# Designing an antibody Fv against a TPR-like protein

The target is a TPR-like protein from leotiomyceta: GAEHTSTLDTVNNLGNLYSNQGKMAEAEEMYVRALRGKEKAWGAEHTSTLATVNNLGSLYKIQGKLAEAEVMYLRALRGYEKLSWASPTRIESLKESLLSVRQQL

The starting binder, with heavy (HC) and light (LC) chains each numbered sequentially: VH: QVQLVQSGAEVKKPGASVKVSCKASGYTFNNLFMHWVRQAPGQGLEWMGYIAFDIDFAKYAQNFQDRVTMTRDTSISTAYMELSRLRSDDTAVYYCARPGNRRGGEKNTYWGQGTTVTVSS VL: DIVMSQSPSSLSASVGDRVTITCKSSQSLSLNKYSPRLFAWYQQKPGKSPKLLIYWISKLASGVPDRFSGSGSGTDFTLTISSLQPEDFATYYCQQYRYHWTFGQGTKLEIK

The predicted pose of the binder on its target:
């Protein structure tokens, strides 16, 4: 169904496509749908779930929804920090994204 | 009222290091960052980098990346900037600056009084 | 890197004059139509720390009198003082503040 794991990655990728096309409402709908499904399937702190959280943060930032972007980036950062194998480069990028948003708040 | 109080003037020889402190006092509710900016005599403002207080992260200007270290001690609300391998053209006033955020509906940037560093050959 | 170029480098004026200072960025400061444009003006008097005057191109910082105004778009930005007061003689800096800060070289405003 719509929440099968391979389907959820496809829904997330549709979010990416809509975002690249400037279709922000459609992108948000896809990311929220993917996020809900991934949370149910793998939990709130699985790497695939956190990647969708990060994508939502970026979408909110583009829209100027800075408070919402901060919440998403902080969630993604805290989730990745709990993973002993998470890429240091990814964590530093998330820190920079979060701090960029906070400087505008 | 927010105050940023910096350490006193320093005179250094080329090749030495200097570490400037910046202590925040008063109302610090909206301080998430400390920026460092220097100003050589008769010159404009030059950004050096920033350090975040609640996240272990600092970002340095490219021209300083191999010589500057920024640290903080959150327990005493103090930020530090250390510049190594000093040259005579590092003679400047060094400022700390703290941007406020807009969550209170008001925007300002608070500046320390400046620390004069003289590097004499 | 974004270069910020101010004009003029210095300016002589009398109390009561209207003064205009311009700043040009080497790249557009607009990321998209919905993002705030991260551009500011600072005032600095001799021997003193800089003071924020204007942020987001045109918003007055706390305590700044309304004779100061800012405008601009794309790469071109303007600071205007509508009726110069004795306390306005200072050096003015433009600034972009995306991720890092870059300042213009300054405009020194002197009494005539």

All structures and binding effects described here are computed predictions, not measurements.

## Round 1: HC F33N and HC R103F

The calculation strongly disfavors HC F33N with HC R103F. In CDR-H1, HC F33 rests against target L99, R102 and Q103, while HC R103 in CDR-H3 has no lasting contact. The variant cannot be placed reliably. Losing the aromatic surface is a plausible cause, though the two replacements are not separated.

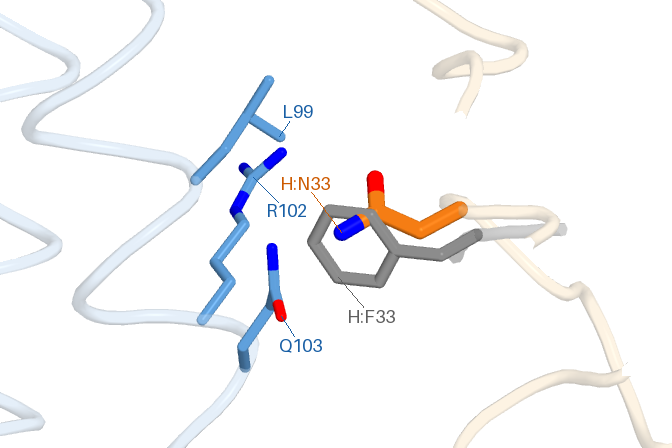
HC F33N laid onto the earlier pose, with the old side chain gray, the new one orange and target L99, R102 and Q103 blue. Each close-up shows one of several predicted models, with close polar atoms joined by dashes; a bond that most other predictions lack is treated as absent in the text.

## Round 2: HC R102K

Computed binding hardly moves with HC R102K, so the starting design remains the running best. This CDR-H3 arginine lies against target L105, and their backbones share a hydrogen bond. Lysine only grazes L105, so the contacts do not explain why it is tolerated.

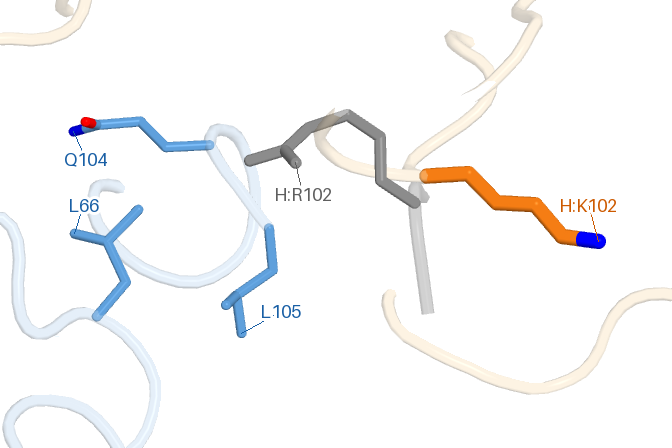
HC R102K with target L66, Q104 and L105.

## Round 3: HC Y50V

HC Y50V is predicted to boost binding and enters the running best. The CDR-H2 tyrosine only brushes target L99 and Q103, whereas valine settles against L99 as HC A52 loses that contact. New contacts also join HC D54 to target R78, HC I55 to target L77 and HC N101 to target L105. The smaller, nonpolar side chain may let the loops seat better.

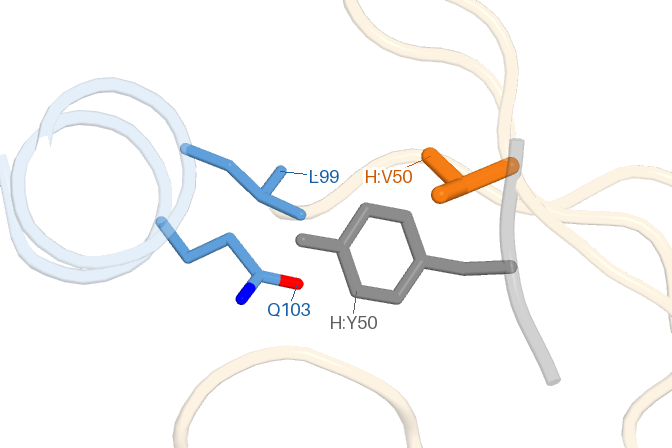
HC Y50V with target L99 and Q103.

## Round 4: HC N101L and LC Y97F

With HC N101L and LC Y97F, computed binding goes up, and both are carried forward. HC 101 in CDR-H3 still touches target L105, LC 97 in CDR-L3 keeps its backbone hydrogen bond to target Q103, and HC K59 gains a salt bridge to target E92. Leucine may suit the nonpolar L105 better than asparagine does, but the gain belongs to the pair.

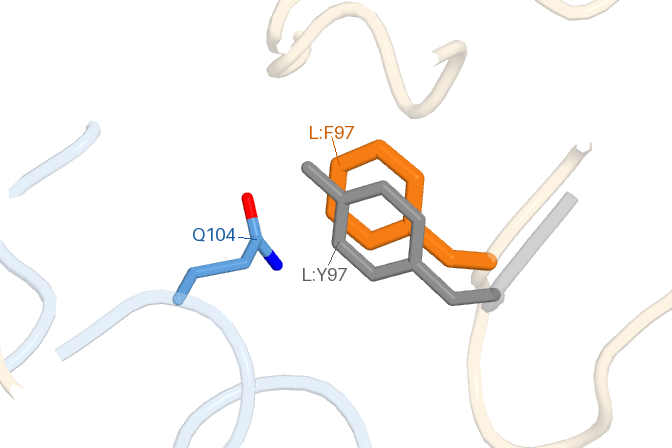
LC Y97F with target Q104.

## Round 5: HC I55L and HC F57W

The CDR-H2 replacements HC I55L and HC F57W are favored by the calculation and join the running best. Leucine retains isoleucine's contacts with target K95 and L98, leaves target L77, and gains a backbone hydrogen bond to K95 as HC D56 loses one.

Tryptophan covers target K95, E96 and L99 as phenylalanine did, and adds packing and a hydrogen bond with target E92. Its broader ring and NH donor plausibly suit this partly acidic helix face, although neither replacement is tested alone.

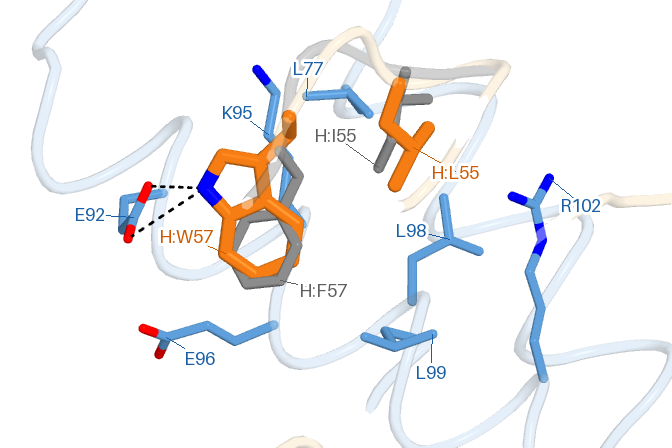
HC I55L and HC F57W with target L77, E92, K95, E96, L98, L99 and R102.

## Round 6: HC D54T and HC R102S

Combining HC D54T and HC R102S is computed to be highly unfavorable. In the running best, HC D54 forms a salt bridge with target R102 and a backbone hydrogen bond to target R78, while HC R102 bonds to the backbone of target Q104 and L105. No trustworthy pose emerges for the variant. Threonine lacks the charge and serine the reach, so either could contribute.

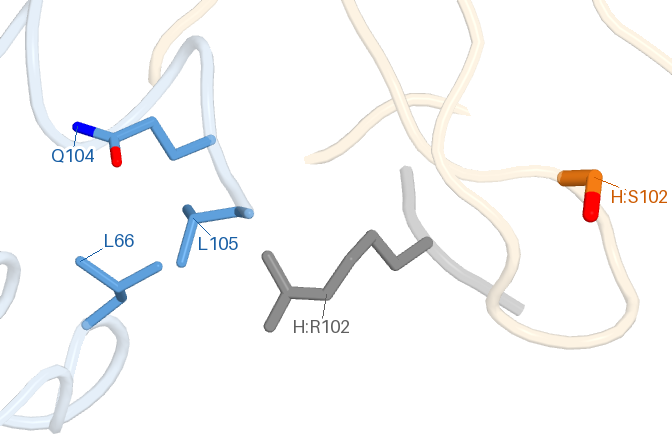
HC R102S laid onto the earlier pose, with target L66, Q104 and L105.

## Round 7: LC Y34D and LC F97Y

LC Y34D with LC F97Y leaves predicted binding about level, and neither is kept. In CDR-L1, LC 34 trades packing against target M24 and I62 for a backbone hydrogen bond to target K61. LC 97 makes its backbone bond to target Q103 with either ring. Both positions appear tolerant, unless opposing effects cancel.

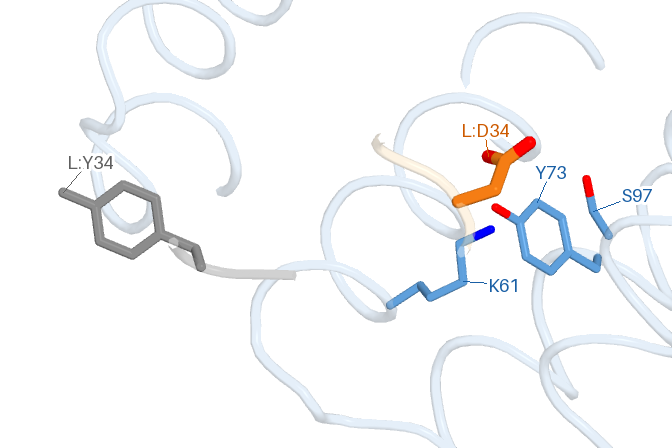
LC Y34D with target K61, Y73 and S97, the old binder laid onto the new pose.

## Round 8: HC W57S and LC S35G

After HC W57S and LC S35G, computed binding goes down sharply. Serine keeps none of tryptophan's hold on target E92, K95, E96 and L99, while LC 35 stays at the fringe near target I62. The binder shifts, gaining contacts with target Q104, but HC F33 leaves target L99 and Q103, and HC H35 loses its hydrogen bond to Q103. Removing the large ring is the likelier cause.

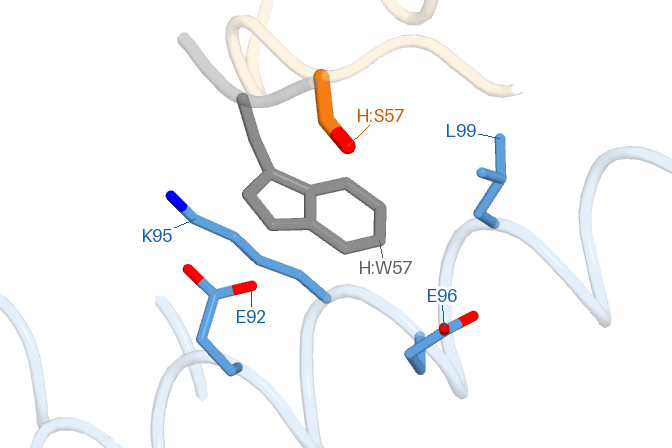
HC W57S with target E92, K95, E96 and L99.

## Round 9: HC F33L and HC K107E

Together, HC F33L and HC K107E are predicted to diminish binding greatly. Leucine still meets target L99, R102 and Q103. In CDR-H3, however, lysine's hydrogen bonds to the backbone of target Q103 and L105 vanish, and HC N31, D54 and L55 also lose contacts. Glutamate cannot donate to backbone carbonyls, which may explain the drop, though the missing ring could matter too.

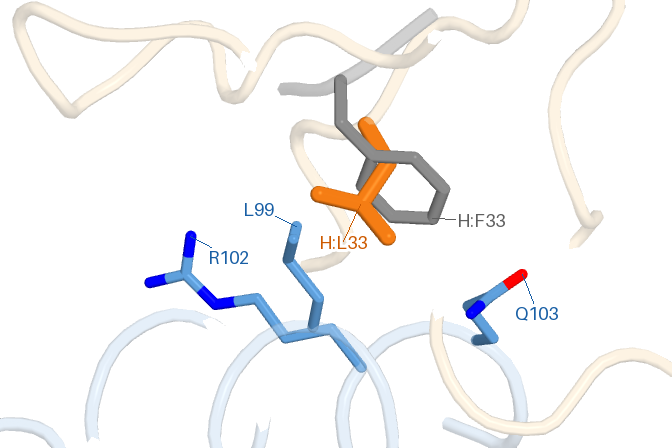
HC F33L with target L99, R102 and Q103.

## Round 10: LC Y99A

LC Y99A is disfavored by the calculation. The CDR-L3 tyrosine lies against target E96 and L99 and hydrogen-bonds to E96. Alanine touches both but loses the bond, and CDR-H3 loosens around target Q104 and L105. Tyrosine probably supplies both a partner for the acid and bulk that steadies the interface.

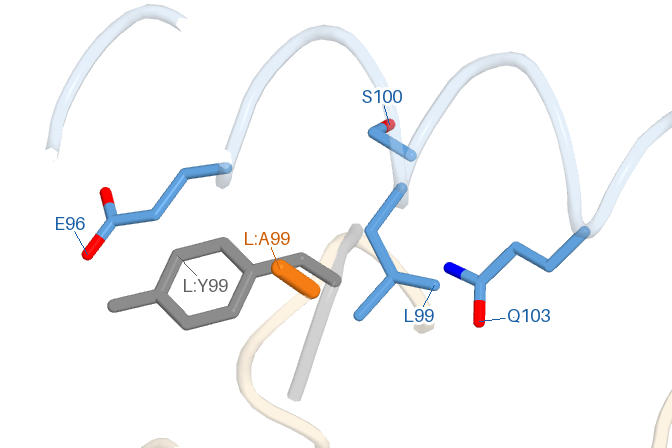
LC Y99A with target E96, L99, S100 and Q103.

## Round 11: HC G100Y

Computed binding goes down with HC G100Y. Either residue at this CDR-H3 position only skims target L105. Although HC N31 gains a hydrogen bond to target R102, HC R102 and HC K107 lose bonds to the target's terminal backbone. The ring seems to disturb the loop without adding useful packing.

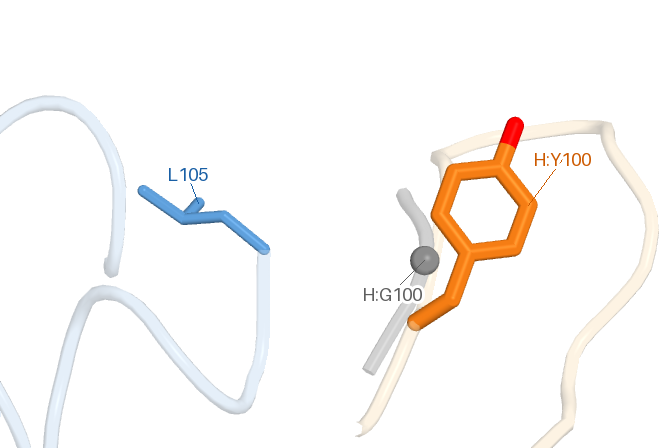
HC G100Y with target L105.

## Round 12: HC F33E and LC R98L

The pair HC F33E and LC R98L is heavily disfavored by the calculation. Glutamate touches target L99 and hydrogen-bonds to target Q103, but gives up phenylalanine's contact with target R102. In CDR-L3, arginine's backbone bonds to target S100 and Q103 fade to glancing contacts, and HC R102 loses its hydrogen bonds too. Burying a charge and displacing CDR-L3 are both plausible costs.

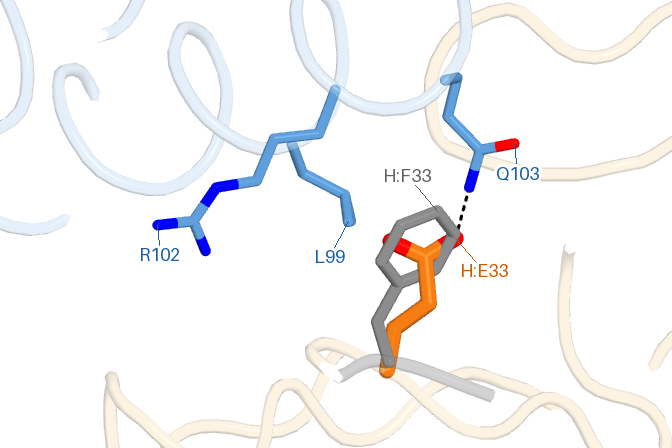
HC F33E with target L99, R102 and Q103.

## Round 13: HC G100V

HC G100V is computed to be very unfavorable. Like glycine, valine scarcely reaches target L105. The backbone bond to L105 passes from HC R102 to HC L101, and bonds from HC R102 to target Q104 and HC D54 to target R78 disappear. Valine fares worse than the larger tyrosine, suggesting that the loop needs a backbone shape that is easy for glycine and especially hard for a β-branched residue.

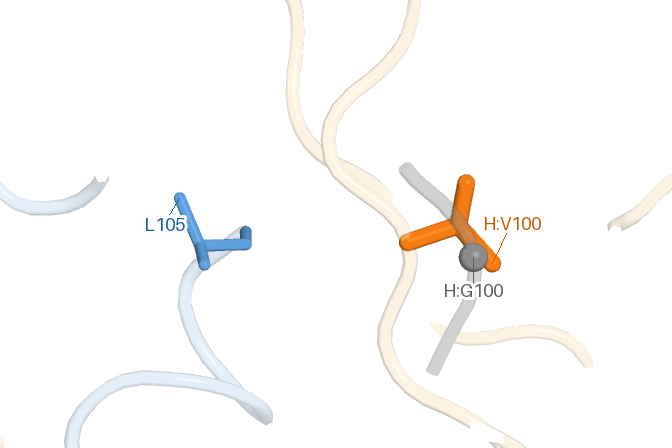
HC G100V with target L105.

## Round 14: HC P99K

HC P99K is predicted to diminish binding. Both residues contact target Q103, and LC Y99 gains a backbone bond there. However, HC R102 loses contacts with target Q104 and L105, and LC W56 leaves target L66. Proline's rigidity may help hold CDR-H3 in position.

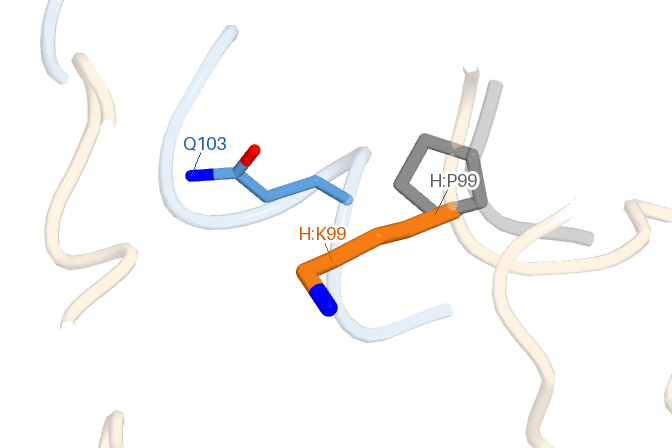
HC P99K with target Q103.

## Round 15: LC N32Y and LC Y99R

The calculation disfavors LC N32Y with LC Y99R. In CDR-L1, tyrosine turns a faint contact with target I62 into real packing. Arginine at LC 99 abandons target E96 and L99 for a backbone bond to target Q103, and CDR-H3 again sheds hydrogen bonds. As in round 10, losing LC Y99 may be responsible; a positive charge does not guarantee a salt bridge to E96.

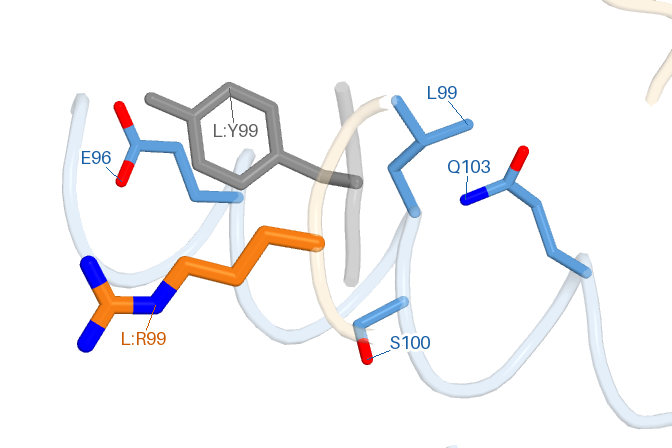
LC Y99R with target E96, L99, S100 and Q103.

## Round 16: HC W57D and LC L38N

With HC W57D and LC L38N, computed binding goes down steeply. The replacements remove the ring spanning target E92 to L99 and the CDR-L1 leucine resting against target Q104. The variant has no dependable pose, so repulsion between aspartate and target E92 and E96 is only an inference.

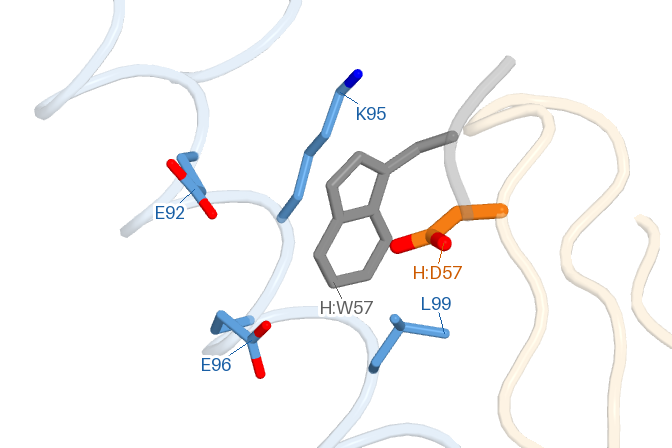
HC W57D laid onto the earlier pose, with target E92, K95, E96 and L99.

## The overall best design

The running best from round 5 is the overall best, with predicted binding far above the start. It carries HC Y50V, HC I55L, HC F57W, HC N101L and LC Y97F.

Its sequence: VH: QVQLVQSGAEVKKPGASVKVSCKASGYTFNNLFMHWVRQAPGQGLEWMGVIAFDLDWAKYAQNFQDRVTMTRDTSISTAYMELSRLRSDDTAVYYCARPGLRRGGEKNTYWGQGTTVTVSS VL: DIVMSQSPSSLSASVGDRVTITCKSSQSLSLNKYSPRLFAWYQQKPGKSPKLLIYWISKLASGVPDRFSGSGSGTDFTLTISSLQPEDFATYYCQQFRYHWTFGQGTKLEIK

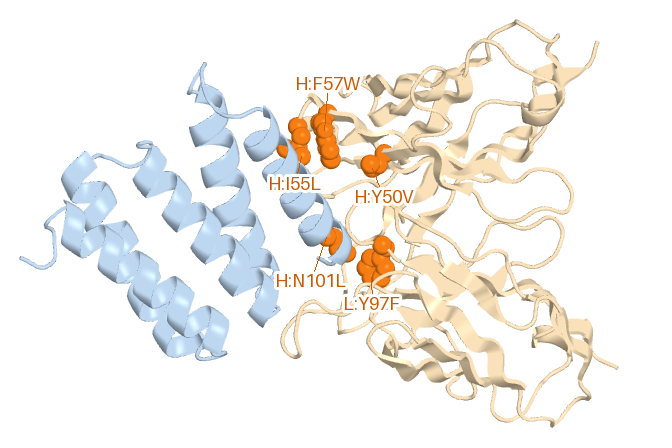
The final complex, with the target pale blue, the binder pale orange and side chains that differ from the start as orange spheres.

## What this target wants

The predictions favor aromatic and nonpolar cover around target L99: rings at HC F33, HC W57 and LC Y99, a compact valine at HC 50, and leucine nearby at HC 55. Polar partners complete the fit. HC W57 and LC Y99 hydrogen-bond to target E92 and E96 respectively, HC K59 pairs with both acids, and HC D54 pairs with target R102.

At target Q103 to L105, they favor a CDR-H3 shaped by HC P99 and G100, with leucine at HC 101 and long, basic side chains at HC 102 and 107. They argue against adding a side chain at HC 100, putting lysine at HC 99 or removing the ring at LC 99. Paired replacements also suggest avoiding small or acidic residues at HC 57, nonaromatic residues at HC 33, and loss of the existing charges at HC 54 and 107.